# Reviewing a nanobody against a bacterial DUF503 protein

A methionine at the very start of the chain marks one end of the binding site on this bacterial DUF503 domain-containing protein. The site runs across β-strands, with a largely hydrophobic stretch bordered by glutamates and a histidine.

Target sequence: MTIGLLEVKIKIDNSHSLKEKRMILRSLKERLRNKFNIAISEVGEQDKWQISQLCLVSVNTDKRFLNSLLCKIMEFIQNFPQIEVIDYHTEFI

Starting nanobody (VHH): QVQLQESGGGLVQAGGSLRLSCAASAALSQFLVMGWYRQAPGKERAAAAAAFYFGFTVAADSVKGRFTISRDNAKNTVYLQMNSLKPEDTAVYYCAARGLGISGSYYWGQGTQVTVSS

Modelled complex:
């Protein structure tokens, strides 16, 4: 078993409250879960209005498959409206 | 420095059960994920099961339905309940933890032997 881990720090453009941030994050998470077989959670920057840190997890026996999947997820996040990727890290554990 | 201490290993007959414990010297909330790796004789160390602090758990296909990972935050302890044990489950079992934050640190226990007799 190999666990594919993707940690992403994002900026949410024009968010003026935690409520606005959470609405945008809910939409992002729902779209990601619908398109990809992953677990996703906010793991940092919960108190910031325009910043979030996300952890995305997938598991497979094939590390090459996981790497391709995490790249597709990154492309999806990079093209999501109102979201800018600040930093990311990919890890296989 | 975080320390992990495994316990609960031993000798058991095929079909039997064991419960492994991993006590951490720090609150479990400091770790993104904790889990169990195992290394059978002549094999590479492989992940058996893991639990993320946000409630997501995973298990290898070879142990799915037989092994259950759980956390007790009050005791800073992660458990591996191992049921319907097979001789193929014979290995040294290592507790591992990965700290929170981008590129978080890894911590390993010293391992505990599980031997399943036929």
């Amino acid at each position: 078993m190999t666990i594919g881990l993707l940690e992403v720090k994002i900026k949410i453009d024009n968010s003026h409250s935690l409520k606005e941030k959470r609405m945008i994050l809910r939409s992002l998470k729902e779209r990601l879960r619908n398109k990809f077989n992953i677990a996703i959670s906010e793991v940092g920057e919960q108190d910031k209005w325009q910043i979030s840190q996300l952890c995305l997890v997938s598991v497979n026996t094939d590390k090459r498959f996981l790497n391709s999947l995490l790249c597709k997820i990154m492309e999806f996040i990079q093209n999501f409206p109102q979201i800018e990727v600040i930093d990311y890290h990919t890890e296989f554990i | 420095q975080v320390q992990l201490q495994e316990s609960g290993g031993g000798l058991v007959q095929a079909g039997g059960s064991l419960r492994l414990s991993c006590a951490a010297s720090a609150a479990l909330s400091q770790f993104l994920v904790m889990g169990w790796y195992r290394q059978a004789p002549g094999k590479e160390r492989a992940a058996a099961a893991a639990a993320f602090y946000f409630g997501f758990t995973v298990a290898a296909d070879s142990v799915k339905g037989r092994f259950t990972i759980s956390r007790d935050n009050a005791k800073n302890t992660v458990y591996l309940q191992m049921n319907s044990l097979k001789p193929e489950d014979t290995a040294v079992y290592y507790c591992a933890a990965r700290g929170l934050g981008i590129s978080g640190s890894y911590y390993w226990g010293q391992g505990t032997q599980v031997t399943v007799s036929s």

Numbering is sequential along each chain, not by an antibody scheme. All structures and binding outcomes here are computed predictions, not measurements.

At the start, the binder's CDR2 lies along the target's hydrophobic stretch, from M1 to V43, with CDR1 alongside and CDR3 facing the target's E7, H89 and E91. Each mutant is made from and compared with the working design, the best so far.

## 1. A50D and Y106L

Within the binder, A50D with Y106L sharply decreases predicted affinity. Before the change, A50 in CDR2 grazes the target's I3, while Y106 in CDR3 hydrogen-bonds to the target's E91 and rests against I93. The mutant has no reliable pose. A carboxylate beside isoleucine could be costly, but the mutations cannot be judged separately.

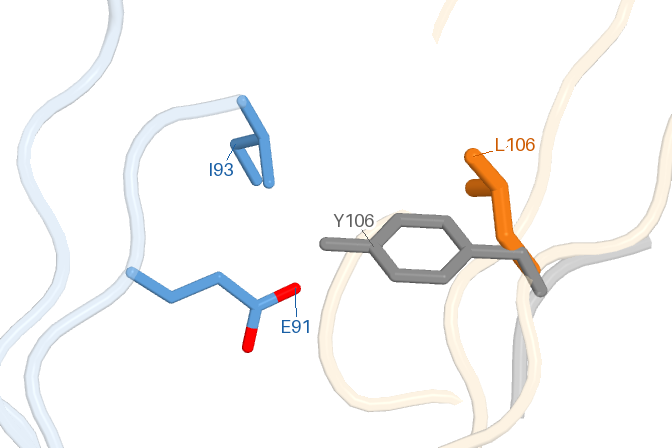
Y106L overlaid on the earlier pose near target E91 and I93, with the old side chain gray, the new one orange and target residues blue. Here and below, any dashes link polar atoms that lie close in one sampled model; the discussion ignores those that don't recur across predictions.

## 2. V58F and A59F

If the binder takes on V58F and A59F in CDR2, its engagement with the target will likely be impaired. F58 keeps valine's contacts with the target's M1, I3 and V59, while F59 loses alanine's faint touch on M1. Elsewhere, binder F56 reaches target V59 and binder S103 hydrogen-bonds to target H89, but binder Y106 leaves target I93. This mixed exchange does not clearly explain the decline.

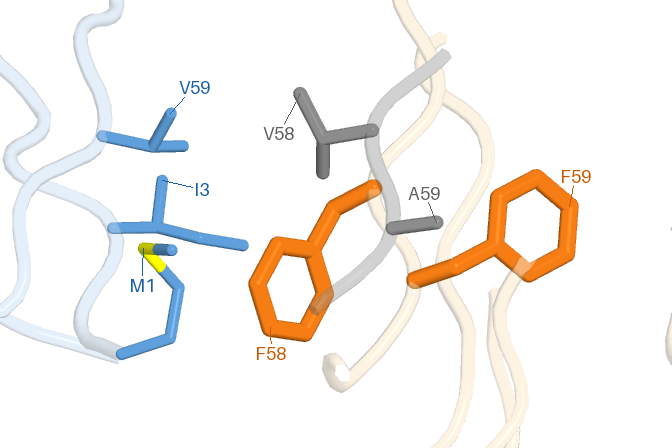
V58F and A59F with target M1, I3 and V59.

## 3. V58P and S105A

The V58P and S105A pair is predicted to help binding. In CDR2, P58 stays against the target's M1 and V59 but gives up I3; position 105 in CDR3 has no lasting contact before or after. The binder's framework A47 now meets target M1, and its I102 meets target Q53. Proline may stiffen the backbone usefully, though its effect is not isolated. This mutant becomes the working design.

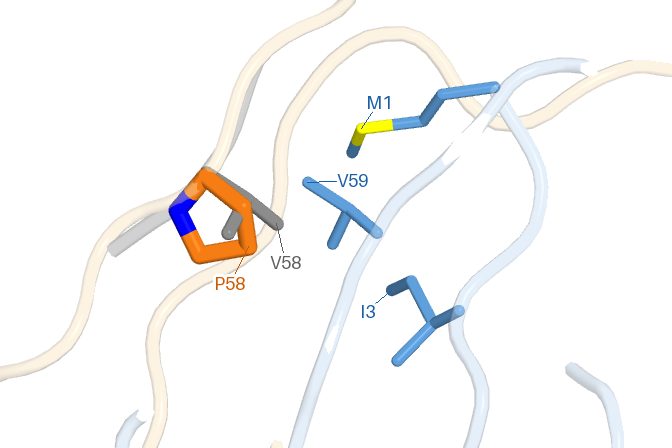
V58P with target M1, I3 and V59.

## 4. Y53F and S103G

Y53F with S103G is computed to be roughly neutral for binding. In CDR2, F53 lies against the target's V43 as tyrosine did, suggesting the hydroxyl is dispensable. In CDR3, S103 only brushes the target's E7 and H89, whereas G103 makes a backbone hydrogen bond to E7. The new bond brings no net gain here, and neither mutation is kept.

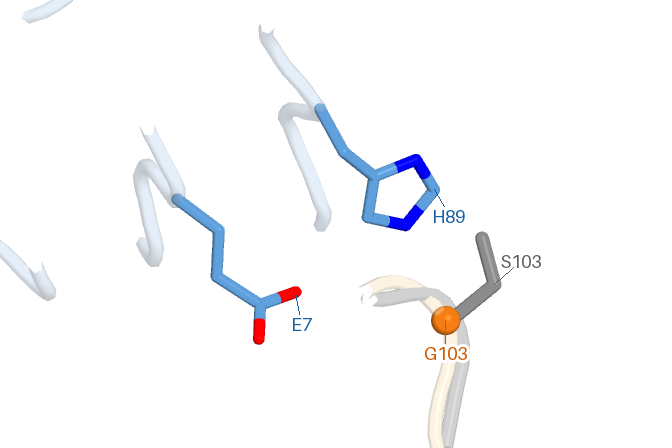
S103G with target E7 and H89.

## 5. Y53L and R98N

With Y53L and R98N, predicted affinity is much lower than the working design's. The binder's R98, in CDR3, forms salt bridges with the target's E7 and E91; the shorter, neutral asparagine manages only a hydrogen bond to E91. Binder L53 also loses target V43, and binder I102 loses target Q53. Removing the positive charge between the glutamates is the likelier cause.

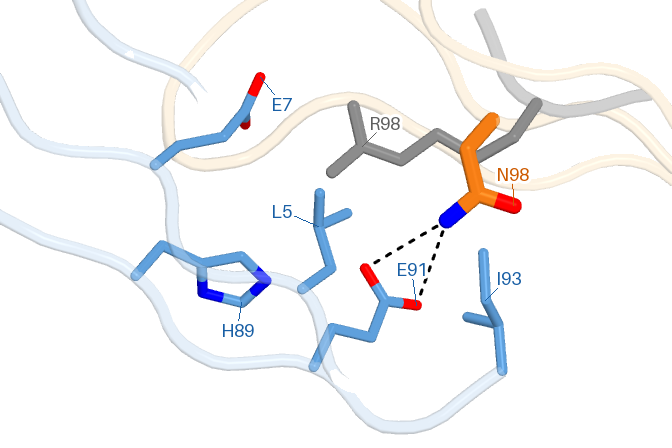
R98N with target L5, E7, H89, E91 and I93.

## 6. F54R and Y106V

Introducing F54R and Y106V greatly decreases the binder's modelled affinity. In the working design, F54 in CDR2 covers the target's S41, V43 and C55, and Y106 engages the target's E91 and I93. No credible pose remains. Arginine seems a poor substitute for a flat ring on that uncharged patch, although Y106V may contribute.

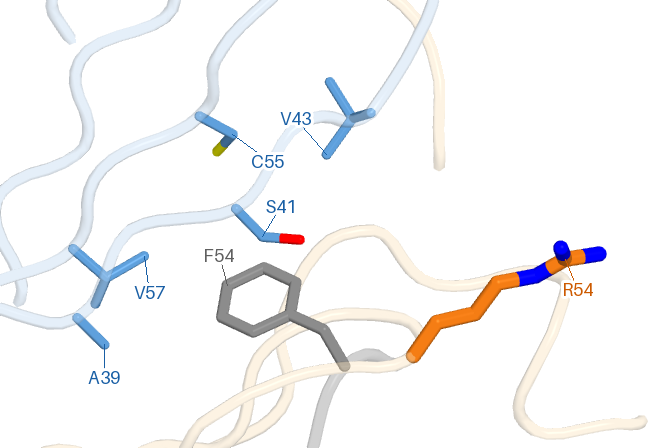
F54R with target A39, S41, V43, C55 and V57.

## 7. F52I and S103Y

Should the binder take on F52I and S103Y, its engagement will likely be severely impaired. F52 in CDR2 sits on the target's I3 and V57, and S103 lies just within reach of the target's E7 and H89. The mutant cannot be placed with confidence. Isoleucine may lack the ring's reach, or tyrosine may crowd CDR3.

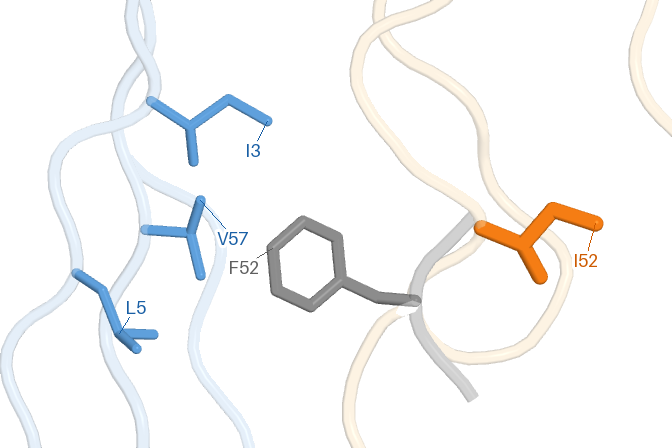
F52I overlaid on the earlier pose, with target I3, L5 and V57.

## 8. F52I and A59L

The F52I and A59L change is expected to hurt binding badly. It again removes the binder's ring from the target's I3 and V57, while enlarging an alanine that skims the target's M1. The pose is again uncertain. A similar result with a different partner mutation points toward F52I, suggesting that hydrophobicity alone is not enough there.

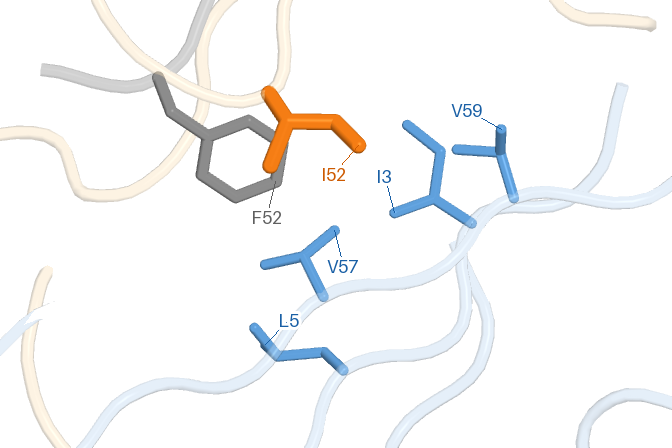
F52I overlaid on the earlier pose, with target I3, L5, V57 and V59.

## 9. F56A and S103G

F56A with S103G is strongly unfavorable for predicted binding. F56 in CDR2 spans the target's A39 and V57, whereas alanine scarcely reaches A39. Binder G103, like serine, only brushes the target's E7 and H89 this time. Since S103G was tolerated in mutant 4, the lost hydrophobic cover at binder position 56 is the probable cause.

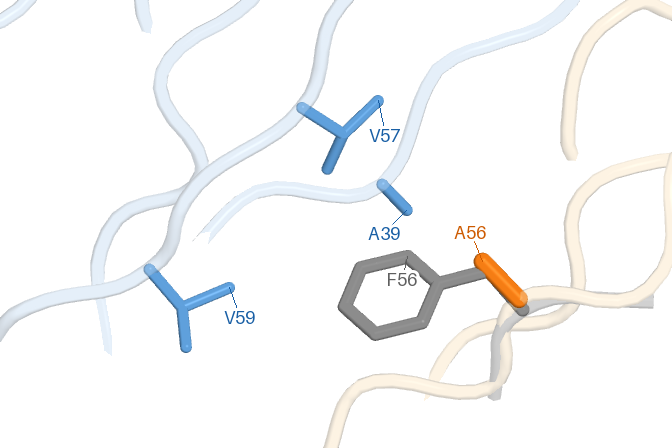
F56A with target A39, V57 and V59.

## 10. F56Y and Y106S

The F56Y and Y106S mutant appears to have higher predicted affinity than the working design. Binder Y56 preserves the ring's contacts with the target's A39 and V57. Binder S106 gives up tyrosine's hydrogen bond to target E91 and its packing on E91 and I93, retaining only a light touch on E91. The contacts do not explain the gain, but Y106 is evidently not essential. Both mutations join the working design.

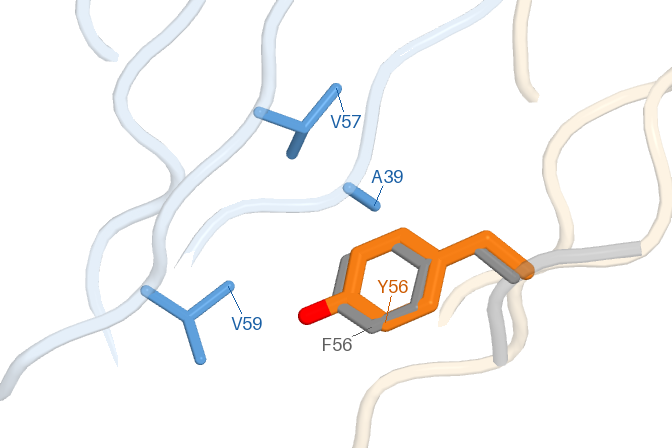
F56Y with target A39, V57 and V59.

## 11. L32P and Y53K

Within the binder, L32P with Y53K causes a large drop in computed affinity. L32 in CDR1 nestles against the target's L5 and C55, and Y53 against the target's V43; neither replacement holds a contact. Binder F54 picks up target A39 and V57, while binder I102 loses target Q53. Proline may distort CDR1, and lysine may be ill-suited to the hydrophobic surface nearby.

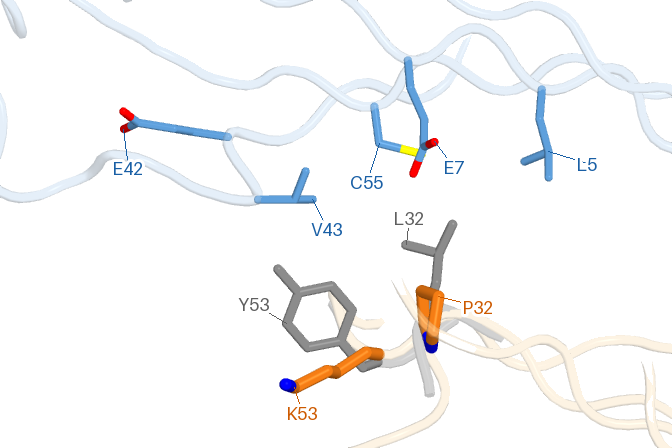
L32P and Y53K with target L5, E7, E42, V43 and C55.

## 12. F54L and S103N

If the binder acquires F54L and S103N, its engagement will likely be far weaker. The mutations replace the ring on the target's S41, V43 and C55, along with a serine that now hydrogen-bonds to the target's H89. No dependable pose emerges. Leucine is hydrophobic but may not cover the patch as a ring does; asparagine could also be responsible.

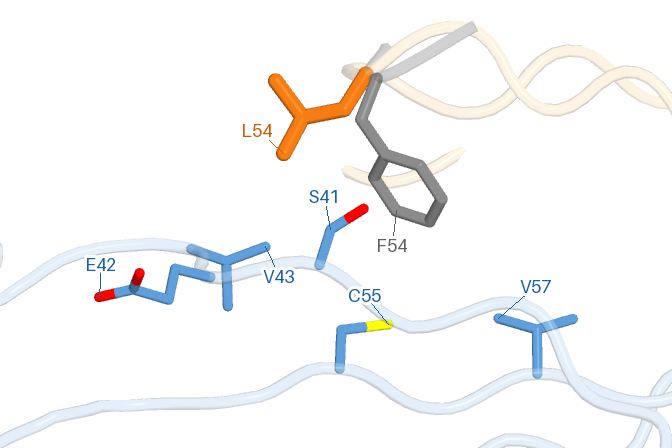
F54L with target S41, E42, V43, C55 and V57.

## 13. Y56A and G99V

Y56A with G99V is predicted to hurt binding substantially. Binder A56 loses the target's V57 and keeps only marginal contact with A39. Position 99 in CDR3 makes no stable contact as either residue, though valine could strain the loop. The echo of mutant 9 supports a need for an aromatic ring at binder position 56.

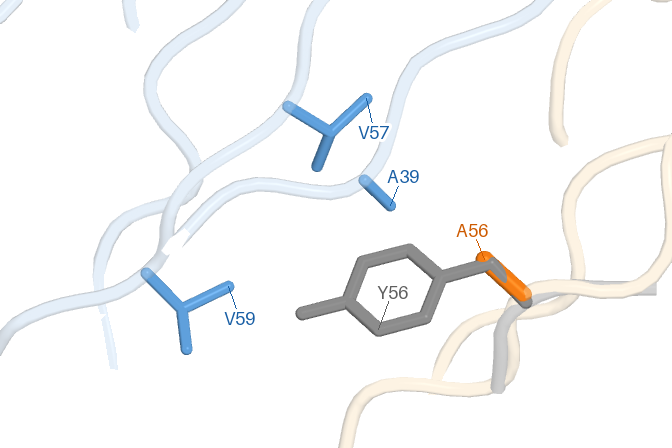
Y56A with target A39, V57 and V59.

## 14. F54M and S106G

F54M with S106G is very unfavorable for modelled binding. Flexible methionine replaces the ring over the target's S41, V43 and C55, and glycine replaces a serine that hardly reaches the target's E91. The binder has no convincing pose. Arginine, leucine and methionine at binder position 54 all share this result, implying that phenylalanine's shape matters, although each comes with another mutation.

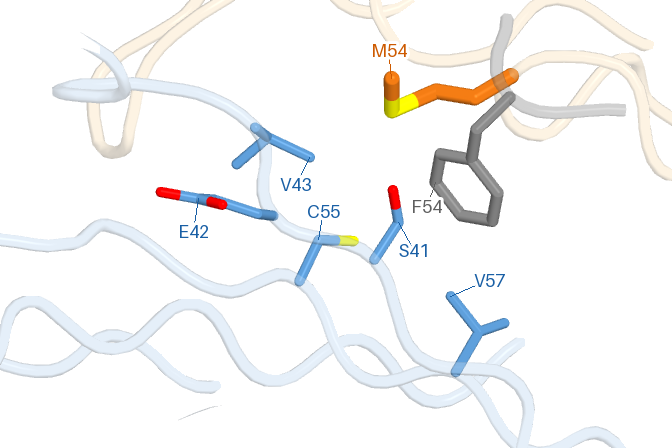
F54M overlaid on the earlier pose, with target S41, E42, V43, C55 and V57.

## 15. Y53I and S103G

With Y53I and S103G, affinity is predicted to be higher than the working design's. Binder I53 loses steady contact with the target's V43, so that contact appears expendable. Binder G103 trades serine's hydrogen bond to target H89 for a backbone bond to target E7. The same backbone bond accompanies a neutral result in mutant 4, so it cannot take sole credit. Both mutations are carried forward.

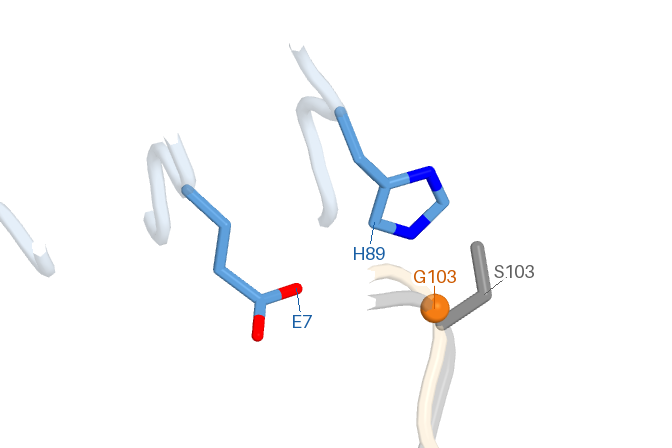
S103G with target E7 and H89.

## 16. L32F and G101K

Placing L32F and G101K in the binder steeply decreases its expected affinity. F32 keeps the target's C55 but loses L5. In CDR3, G101 lightly touches the target's E7 and Q53, while lysine finds no steady partner. Binder I102 gains target E7, but G103's backbone bond to it disappears. Either larger side chain may be displacing the loops.

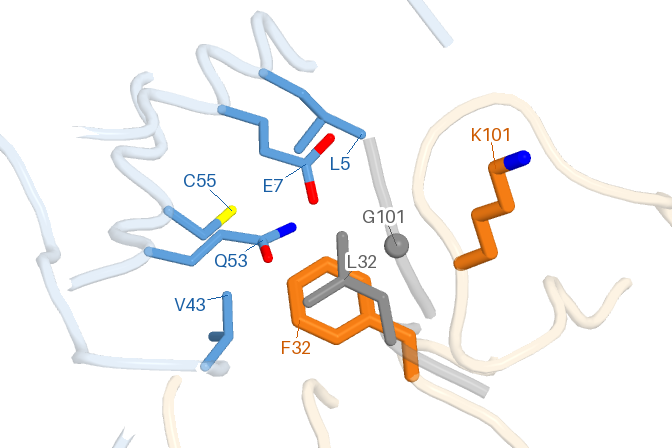
L32F and G101K with target L5, E7, V43, Q53 and C55.

## 17. I102V and G103D

If the binder takes on I102V and G103D in CDR3, its engagement will likely suffer greatly. In the working design, I102 lies against the target's K9, Q53, D87 and H89, and the G103 backbone bonds to the target's E7. The mutant's pose is unresolved. Valine offers less packing surface, and aspartate could be repelled by E7.

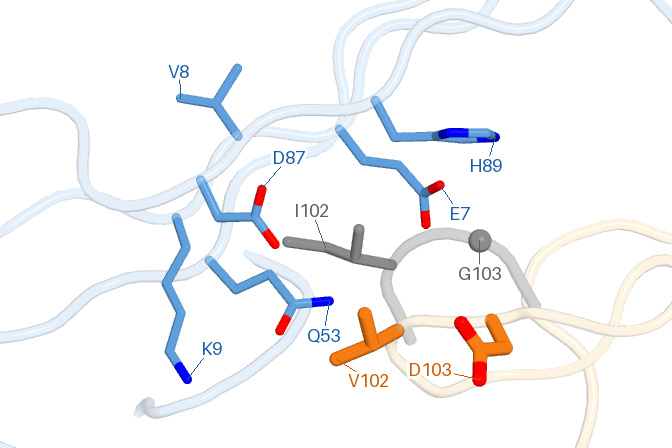
I102V and G103D overlaid on the earlier pose, with target E7, V8, K9, Q53, D87 and H89.

## 18. P58R and G101R

The P58R and G101R change is computed to hurt binding heavily. Binder R58 keeps the target's V59 but loses M1, and binder R101 only skims the target's E7 and Q53, as glycine did. The framework also lets go of target M1, losing A47's backbone hydrogen bond and the packing of A47 and A60. Binder L32 gains target E7 and V43, and binder F52 gains target C55, but these apparently cannot offset the release of M1.

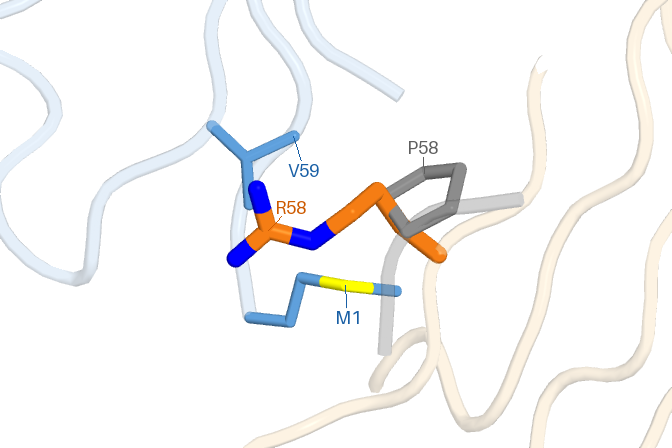
P58R with target M1 and V59.

## The resulting design

The best design overall is mutant 15, carrying Y53I, F56Y, V58P, S103G, S105A and Y106S. Its predicted binding is far better than the starting nanobody's, and its interface is modelled with confidence.

Final sequence: QVQLQESGGGLVQAGGSLRLSCAASAALSQFLVMGWYRQAPGKERAAAAAAFIFGYTPAADSVKGRFTISRDNAKNTVYLQMNSLKPEDTAVYYCAARGLGIGGASYWGQGTQVTVSS

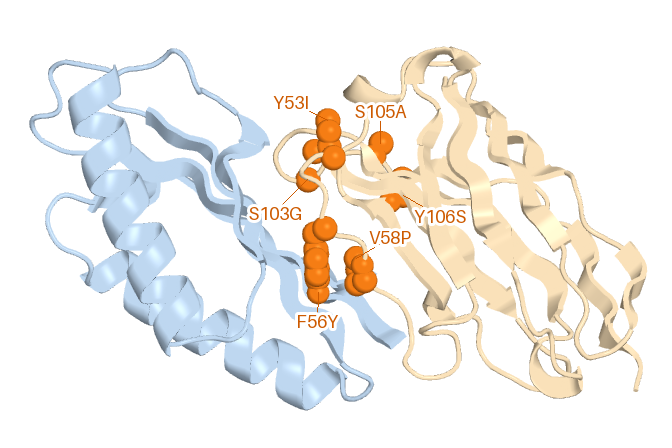
The final complex, with the target pale blue, the binder pale orange and side chains that differ from the start shown as orange spheres.

## What this target wants

Every mutant pairs two mutations, so these preferences are inferences. On the hydrophobic stretch, the predictions favor aromatic rings from the binder: F52 on target I3 and V57, F54 on target S41, V43 and C55, and Y56 or F56 on target A39 and V57. Binder L32 completes this cover at target L5 and C55. Target M1 is best enclosed by the binder's P58, A47 and A60, with A47 bonding backbone to backbone.

On the polar side, the predictions favor binder R98 pairing with target E7 and E91, and binder I102 against target K9, Q53, D87 and H89. Small residues suit binder positions 101 and 103, where G103 can offer its backbone to target E7. Binder positions 53 and 106 need not be aromatic, and framework Y37 covers target I93 in the final design.

The predictions argue against replacing the rings at binder positions 52, 54 and 56 with non-aromatic side chains, neutralizing R98, or swapping L32 for proline or phenylalanine. Added charge also warrants caution: every mutant introducing it, whether near the hydrophobic stretch or near the target's glutamates, is predicted to bind far worse.